Interviewer: The target is NAD(+)--protein-arginine ADP-ribosyltransferase from Flavobacteriales: MTAEYSAMKDLMMLACSKLPKQLNVTVFRGAGLTESNFEKTLIKGQKFNFKGHFTSSSIDDFIADDFRRVGNGDVIWQIESKTGVDLKMINSSESEVLFKPYTQYELIDIVSSTKNHNVYIYKIKEL

The starting antibody Fv, numbered sequentially along each chain, is: VH: QVQLQQSGPRLVRPSQTLSLTCAISGDSITNFRALWNWIRQSPSRGLEWLGYTLYLSRWSNDYAVSVKSRITVNPDTSRNQFTLQLNSVTPEDTALYYCARGDRLTEETYWGQGTLVTVSS VL: QSALTQPASVSGSPGQSITISCTGTSSDIGNNDLVSWYQQHPDKAPKVLLYYVSKRPSGVSSRFSGSKSGNTASLTISGLQAEDQADYHCSSLTLDQKWVFGGGTKLTVL

Here is the predicted structure of the unmutated complex.
Amino acid sequence: MTAEYSAMKDLMMLACSKLPKQLNVTVFRGAGLTESNFEKTLIKGQKFNFKGHFTSSSIDDFIADDFRRVGNGDVIWQIESKTGVDLKMINSSESEVLFKPYTQYELIDIVSSTKNHNVYIYKIKEL
Amino acid sequence: QVQLQQSGPRLVRPSQTLSLTCAISGDSITNFRALWNWIRQSPSRGLEWLGYTLYLSRWSNDYAVSVKSRITVNPDTSRNQFTLQLNSVTPEDTALYYCARGDRLTEETYWGQGTLVTVSS
Amino acid sequence: QSALTQPASVSGSPGQSITISCTGTSSDIGNNDLVSWYQQHPDKAPKVLLYYVSKRPSGVSSRFSGSKSGNTASLTISGLQAEDQADYHCSSLTLDQKWVFGGGTKLTVL
């Protein structure tokens, strides 16, 4: 298990180092209910990261909303990418953009979703 | 315009529970932008944040480490107010207590009028 | 114990500039721009003076300015006036989302 996890992490790090970075591209991530209270208490201008996990996102906000709905969550992250990498060349999912662990972000704004009043869009930018 | 009106007893005996209420007008306690805080001030400790409550689909709380074992901040949606409960008080809990609304998106901060609470036998 | 260190008092004469320091950790100040300053007159609640290290809310005089270097934030008051005599508090929302304050600084205008 540890060896398989380490090999997968190394492959994902290699992908992040070799694939073109998506500068100034907007991507979306749906957050499930089990996300920490951390995101619920973010305020504008706060710098943060998603810790030691890779962050998967999509250029298709409909896909991100599906992940949010399946996870019974109330948050969609809208991310202005700087170093996120498009995984199109590695898998057939043309919409996936991947961020490395400890990538830094800043909260820019929070708005209610126009599609669902119980969903909030957290607008963040990569630093 | 947001206003916070505090109420509660001003004298509490040691070992008892300090309870204060903050009534909100001009905003809803379920406003997702608002952090509903309790803060106290004493000559020996200065300003000291105690904790908050926040509503975003569910209630969330956080508390200062120094009081975490004794504190609860409770929202009351039907009355549009929130309360501070601080258990097992000692004379070192004597302070001027404030409730305050922080805003997640702006620098706006609204403070209650303050309540001087004395813990003494 | 205050998480942020401020001098207990400072003084200055009308027209002078004074600076109040606020020192914390990298998580409090150094790597954190959620640093604010509050002015508090006697028997009043604190009033926000600066936020995001150096930004002024509408209605706050440009005589108040802020900066940060390393783990130290600074409030500078230029053109000191008698009504500036008050307590000044720095605060930060730390990277672990705790709201922390300095011990406060009493400014005396002589």
């Amino acid at each position: 298990m540890t060896a398989e996890y380490s090999a997968m992490k190394d492959l994902m790090m290699l992908a992040c180092s070799k694939l073109p970075k998506q500068l100034n591209v907007t991507v979306f991530r749906g957050a499930g209910l089990t996300e920490s209270n951390f995101e619920k208490t973010l305020i504008k201008g706060q710098k943060f990261n998603f810790k030691g996990h890779f962050t998967s996102s999509s250029i298709d906000d409909f896909i991100a909303d599906d992940f949010r709905r399946v996870g019974n969550g109330d948050v969609i992250w809208q991310i202005e990418s700087k170093t996120g990498v498009d995984l199109k060349m590695i898998n057939s999912s043309e919409s996936e953009v991947l961020f490395k662990p400890y990538t830094q972000y800043e909260l820019i704004d929070i708005v209610s979703s126009t599609k669902n009043h119980n969903v909030y869009i957290y607008k963040i930018k990569e630093l | 315009q947001v206003q916070l009106q505090q109420s509660g007893p001003r004298l509490v005996r040691p070992s008892q529970t300090l309870s204060l209420t903050c009534a909100i007008s001009g905003d809803s306690i379920t406003n997702f932008r608002a952090l509903w805080n309790w803060i106290r001030q004493s000559p020996s400790r200065g300003l000291e944040w105690l904790g908050y409550t926040l509503y975003l689909s569910r209630w969330s709380n956080d508390y200062a480490v120094s009081v975490k074992s004794r504190i609860t901040v409770n929202p009351d949606t039907s009355r549009n107010q929130f309360t501070l409960q601080l258990n097992s008080v000692t004379p070192e809990d004597t302070a001027l207590y404030y409730c305050a609304r922080g805003d997640r998106l702006t620098e706006e901060t609204y403070w209650g009028q303050g309540t001087l609470v004395t813990v003494s036998s | 114990q205050s998480a942020l260190t401020q001098p207990a008092s400072v003084s200055g004469s009308p027209g002078q500039s004074i600076t109040i320091s606020c020192t914390g950790t990298s998580s409090d100040i150094g790597n954190n721009d959620l640093v604010s300053w509050y002015q508090q007159h006697p028997d009043k609640a604190p009033k926000v003076l600066l936020y995001y290290v150096s930004k002024r809310p509408s209605g706050v005089s440009s005589r108040f300015s802020g900066s940060k270097s390393g783990n130290t934030a600074s409030l500078t008051i230029s053109g000191l006036q008698a009504e500036d005599q008050a307590d000044y508090h720095c605060s930060s929302l730390t990277l672990d989302q705790k709201w922390v304050f300095g011990g406060g600084t009493k400014l005396t205008v002589l």

Designer: All structures and outcomes here are computed predictions, not measurements.

Interviewer: What does heavy-chain R104F do?

Designer: Arg104, in CDR-H3, hydrogen-bonds to target Tyr122 and the backbones of Lys40, Leu42 and Lys44, and rests against Ile43. Predicted affinity falls sharply with phenylalanine, and the antibody cannot be reliably placed. The ring probably fails to replace arginine's hydrogen-bond donors.

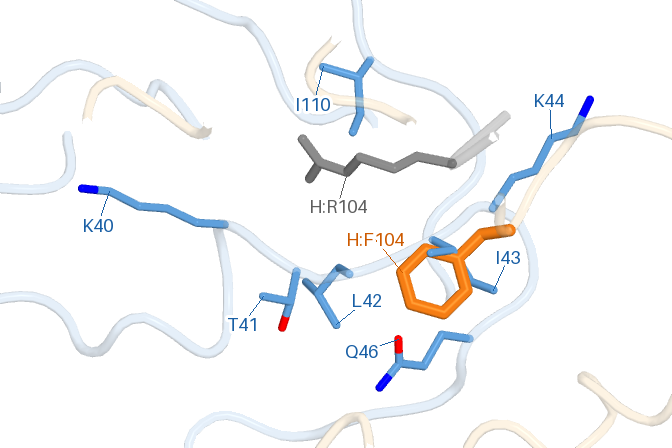
Heavy-chain R104F is overlaid on the earlier pose near target Lys40 and Leu42, with the old side chain gray, the new orange and target residues blue. Throughout, dashed lines are the polar contacts of just the one model drawn; a bond that most other predictions lack is treated as absent in the text.

Interviewer: And light-chain L34W?

Designer: Leu34, in CDR-L1, lies against target Ile43 and Gln46. The modelled interaction gets much weaker. No dependable arrangement emerges, perhaps because tryptophan is too bulky here.

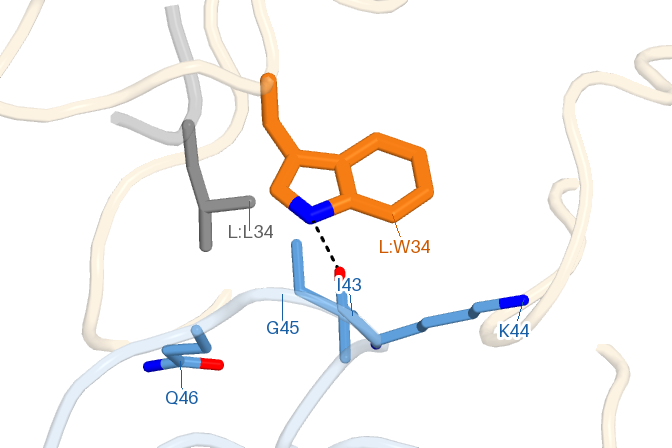
Light-chain L34W is shown beside target Ile43 and Gln46.

Interviewer: What about heavy-chain R58S?

Designer: Arg58, in CDR-H2, puts a positive charge near the target's positive Lys40. Predicted affinity is about the same. Heavy-chain Ser58 and Ser60 both gain hydrogen bonds to Lys40, without evident benefit, so the starting design stays.

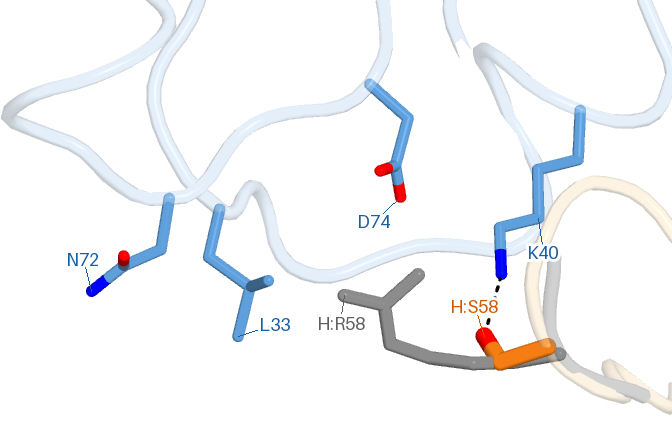
Heavy-chain R58S appears with target Leu33, Lys40 and Asp74.

Interviewer: How do heavy-chain S60Y and R104Y fare together?

Designer: Ser60, in CDR-H2, hydrogen-bonds to target Asn37, while Arg104 holds the target's backbone. Predicted affinity is far lower, with no trustworthy structure. Losing arginine is the likely cause, though this mutant cannot separate the substitutions.

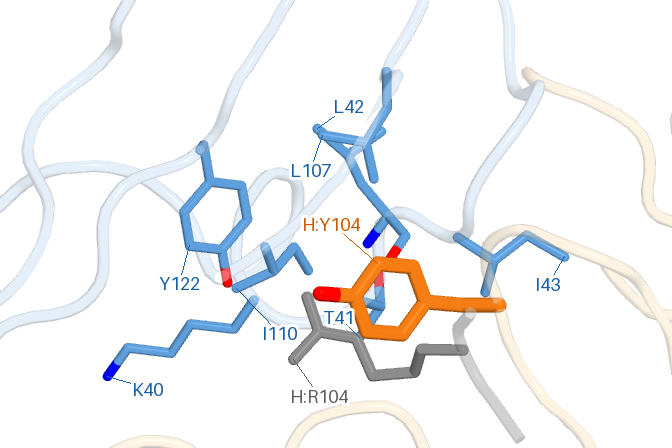
Heavy-chain R104Y is overlaid on the earlier pose near target Lys40, Leu42 and Tyr122.

Interviewer: And heavy-chain S60Y with light-chain Q97T?

Designer: Ser60 has that Asn37 bond. Gln97, in CDR-L3, hydrogen-bonds to target Phe38 and Thr41 and contacts Gln46. Predicted affinity rises, making this the best design so far. Tyr60 lies against target Asn37 and Lys40, while Thr97 only grazes Gln46. The ring may cover that helix better, but either substitution could be responsible.

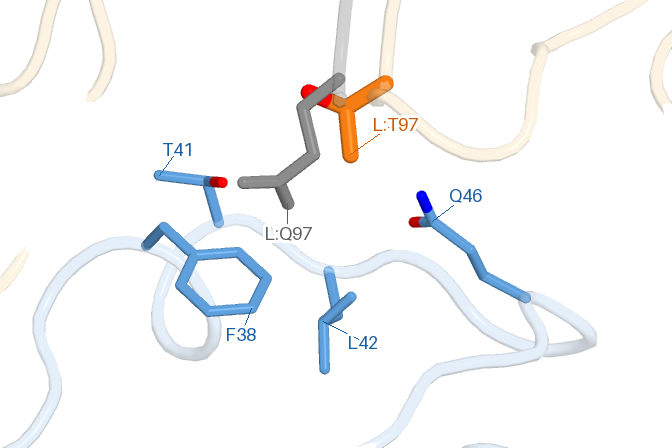
Light-chain Q97T is drawn with target Phe38, Thr41 and Gln46.

Interviewer: What happens with light-chain N31S and L34R?

Designer: In CDR-L1, Asn31 brushes target Lys47, and Leu34 covers Ile43, Gly45 and Gln46. Predicted affinity decreases. Ser31 has no stable contact. Arg34 hydrogen-bonds to target Thr41 and Gln46, but light-chain Leu93 loses Ile43 and heavy-chain Tyr60 loses Asn37. Disturbed packing may outweigh the new bonds.

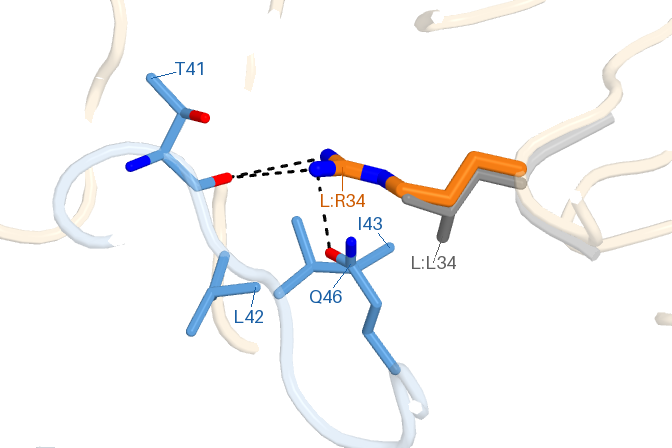
Light-chain L34R appears near target Thr41 and Gln46, with the old binder overlaid on the new pose.

Interviewer: What of heavy-chain F32I with light-chain Y52Q?

Designer: Phe32, in CDR-H1, sits against target Ile110 and Tyr120; Tyr52, in CDR-L2, hydrogen-bonds to the backbone of target Lys44. The modelled interaction gets weaker. Ile32 keeps only Tyr120, and Gln52 hardly reaches Lys44. Either loss could matter.

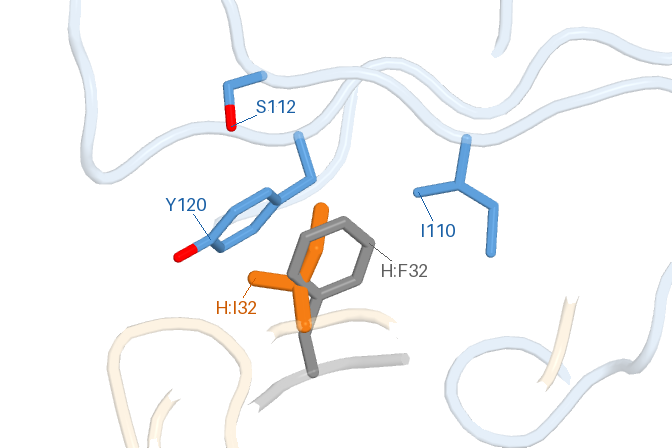
Heavy-chain F32I is shown with target Ile110 and Tyr120.

Interviewer: And light-chain T97L?

Designer: Thr97 just skims target Gln46. Predicted affinity falls steeply, leaving no reliable placement. So faint a contact doesn't explain this, though the position may prefer polar side chains.

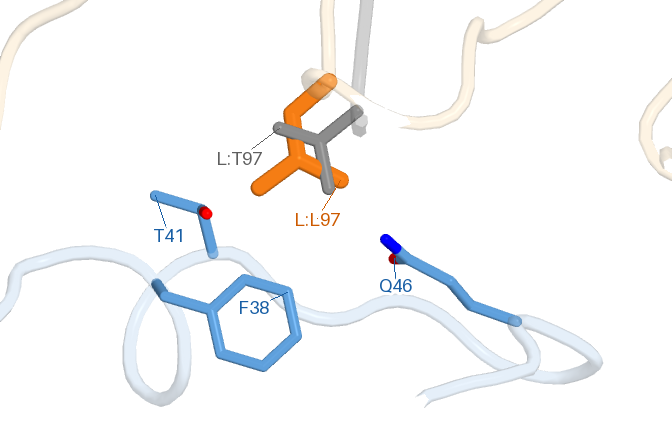
Light-chain T97L appears beside target Phe38, Thr41 and Gln46.

Interviewer: How about heavy-chain F32Q and Y60Q?

Designer: Phe32 meets target Ile110 and Tyr120, and Tyr60 meets Asn37 and Lys40. Predicted affinity is much lower, and the structure is uncertain. Flexible amides presumably cannot supply the broad packing surfaces of the rings, though each one's share is unknown.

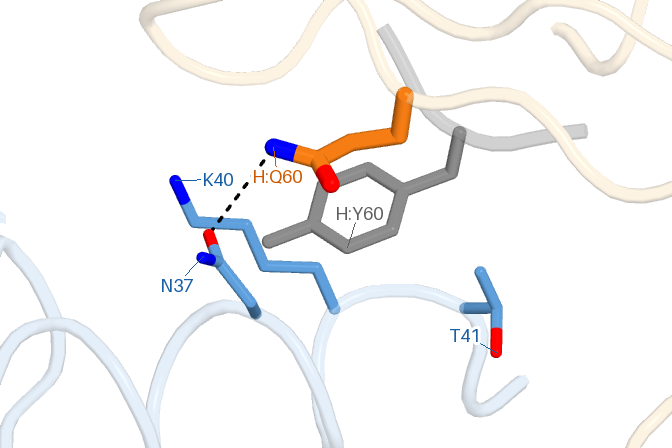
Heavy-chain Y60Q is drawn with target Asn37, Lys40 and Thr41.

Interviewer: What does light-chain L93N do?

Designer: Leu93, in CDR-L3, touches target Ile43. Predicted affinity increases, and this mutant becomes the best design so far. Asn93 keeps that contact, while light-chain Leu95 gains one with target Phe48. Asparagine may let the loop settle against that strand.

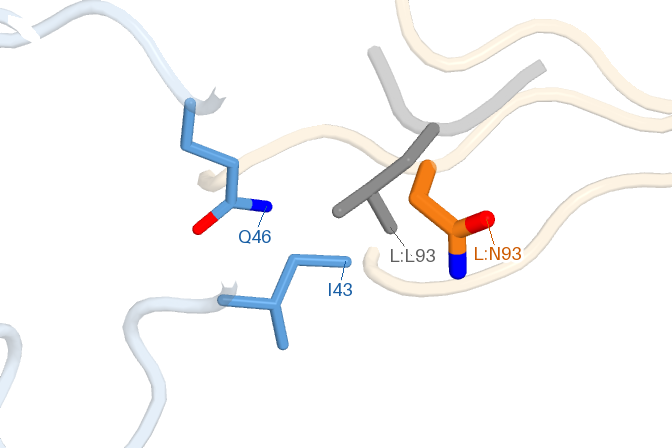
Light-chain L93N is shown near target Ile43 and Gln46.

Interviewer: And heavy-chain R104Y alone?

Designer: Arg104 still bonds to the target's backbone and Tyr122. With tyrosine, predicted affinity decreases greatly and no convincing complex forms. Both rings tried here fare badly, suggesting that arginine's reach and multiple donors matter.

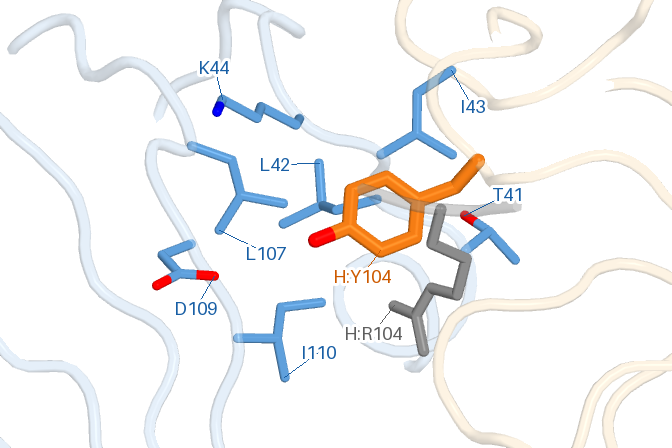
Heavy-chain R104Y is overlaid on the earlier pose near target Leu42, Ile43 and Lys44.

Interviewer: What about heavy-chain G102L with light-chain T97Q?

Designer: Neither Gly102, in CDR-H3, nor Thr97 now touches the target consistently. The modelled interaction gets stronger, so both substitutions are carried forward. Leu102 grazes target Ile43, which heavy-chain Leu35 now also contacts, although a few contacts elsewhere go. The restored Gln97 makes no lasting contact. Better enclosure of the nonpolar Ile43 is plausible, but neither substitution is tested alone.

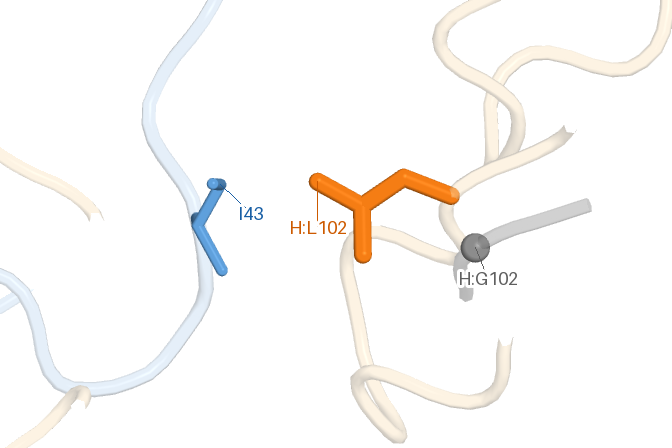
Heavy-chain G102L appears beside target Ile43.

Interviewer: And heavy-chain L102I?

Designer: Leu102 lightly touches target Ile43. Predicted affinity is essentially unchanged. Isoleucine makes the same glancing contact, though heavy-chain Glu107 loses its own with Ile43. The isomers seem interchangeable, and leucine stays.

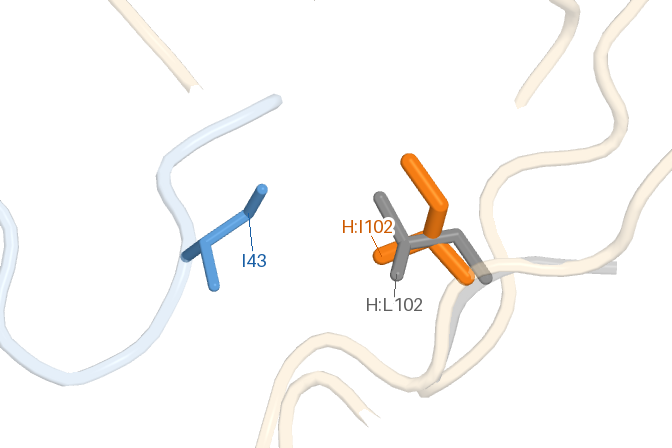
Heavy-chain L102I is drawn with target Ile43.

Interviewer: How does heavy-chain F32L fare?

Designer: Phe32 spans target Ile110 and Tyr120. Predicted affinity falls. Leucine keeps only Tyr120, and CDR-H2 loses several contacts with target Asp74. As with isoleucine, the smaller side chain seems unable to bridge both strand residues.

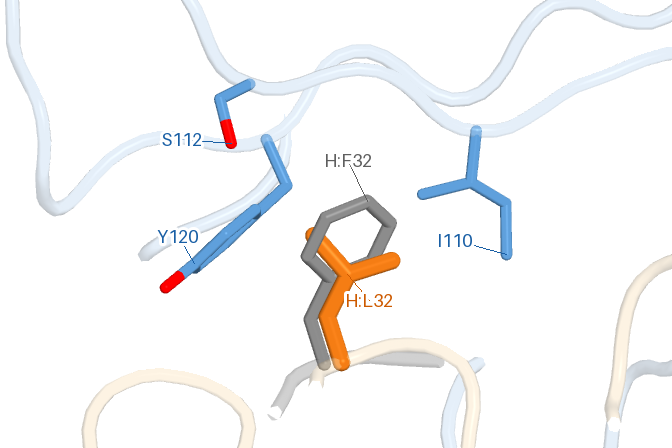
Heavy-chain F32L is shown with target Ile110, Ser112 and Tyr120.

Interviewer: What about heavy-chain N61L with light-chain D96G?

Designer: Asn61, in CDR-H2, hydrogen-bonds through its backbone to target Asn37; Asp96, in CDR-L3, brushes target Phe38. Predicted affinity holds about level. Neither replacement keeps a steady contact, suggesting those contacts are dispensable, and neither is retained.

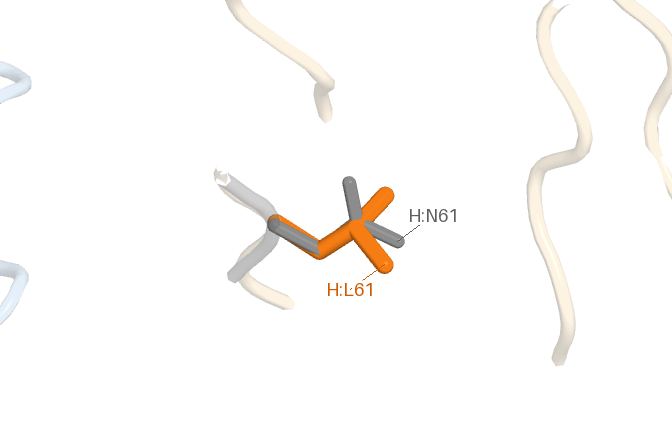
Heavy-chain N61L is shown with no target residue close enough to draw.

Interviewer: And light-chain L34N with L95E?

Designer: Leu34 covers target Ile43, Gly45 and Gln46, while Leu95 lies against Phe38, Gln46 and Phe48. Predicted affinity is lower. Asn34 hydrogen-bonds to the target backbone at Lys44 and Gln46, and Glu95 only skims Phe38 and Lys47. Lost nonpolar packing, at either position or both, probably costs more than the bonds return.

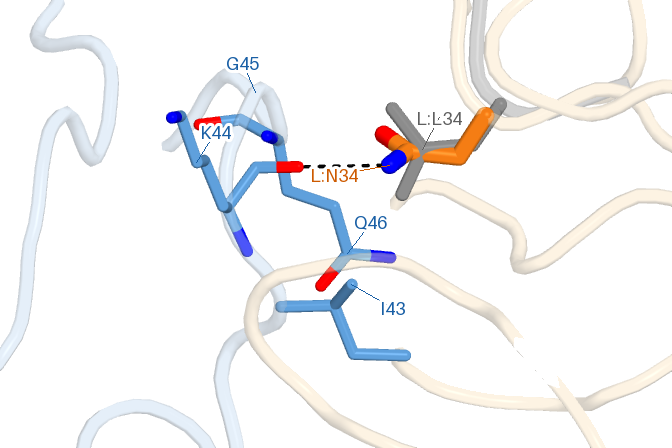
Light-chain L34N appears with target Ile43, Lys44, Gly45 and Gln46.

Interviewer: Which design is best overall?

Designer: The one carrying heavy-chain S60Y and G102L and light-chain L93N, with light-chain Gln97 as at the start. Its predicted affinity is far higher than the starting design's, and its interface is modelled with confidence: VH: QVQLQQSGPRLVRPSQTLSLTCAISGDSITNFRALWNWIRQSPSRGLEWLGYTLYLSRWYNDYAVSVKSRITVNPDTSRNQFTLQLNSVTPEDTALYYCARLDRLTEETYWGQGTLVTVSS VL: QSALTQPASVSGSPGQSITISCTGTSSDIGNNDLVSWYQQHPDKAPKVLLYYVSKRPSGVSSRFSGSKSGNTASLTISGLQAEDQADYHCSSNTLDQKWVFGGGTKLTVL

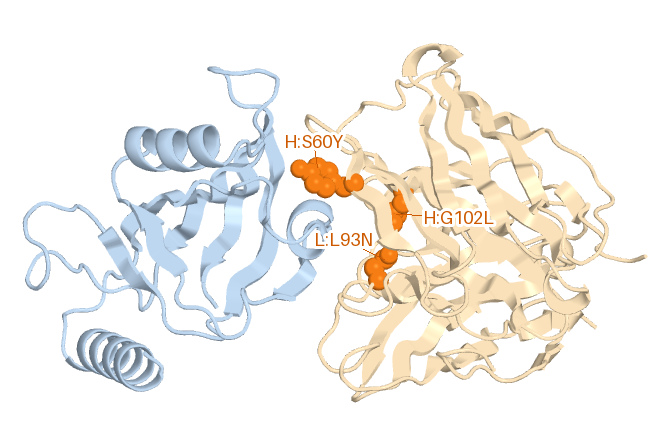
The final complex shows the target pale blue, the binder pale orange and side chains differing from the start as orange spheres.

Interviewer: What does this target want from a binder?

Designer: The predictions favor heavy-chain Arg104 donating hydrogen bonds to the target backbone at Lys40 and Leu42, and heavy-chain Phe32 bridging target Ile110 and Tyr120. They favor a medium nonpolar side chain, light-chain Leu34, against target Ile43, and light-chain Asn93 with Leu95 reaching target Phe48. Heavy-chain Tyr60 along the helix and leucine or isoleucine at heavy-chain 102 also look suitable, though their gains come in paired substitutions.

They disfavor aromatic replacements for heavy-chain Arg104, smaller residues at heavy-chain 32, bulky or polar ones at light-chain 34, and leucine at light-chain 97. Extra hydrogen bonds bring no predicted gain in the mutants that give up leucine packing for them.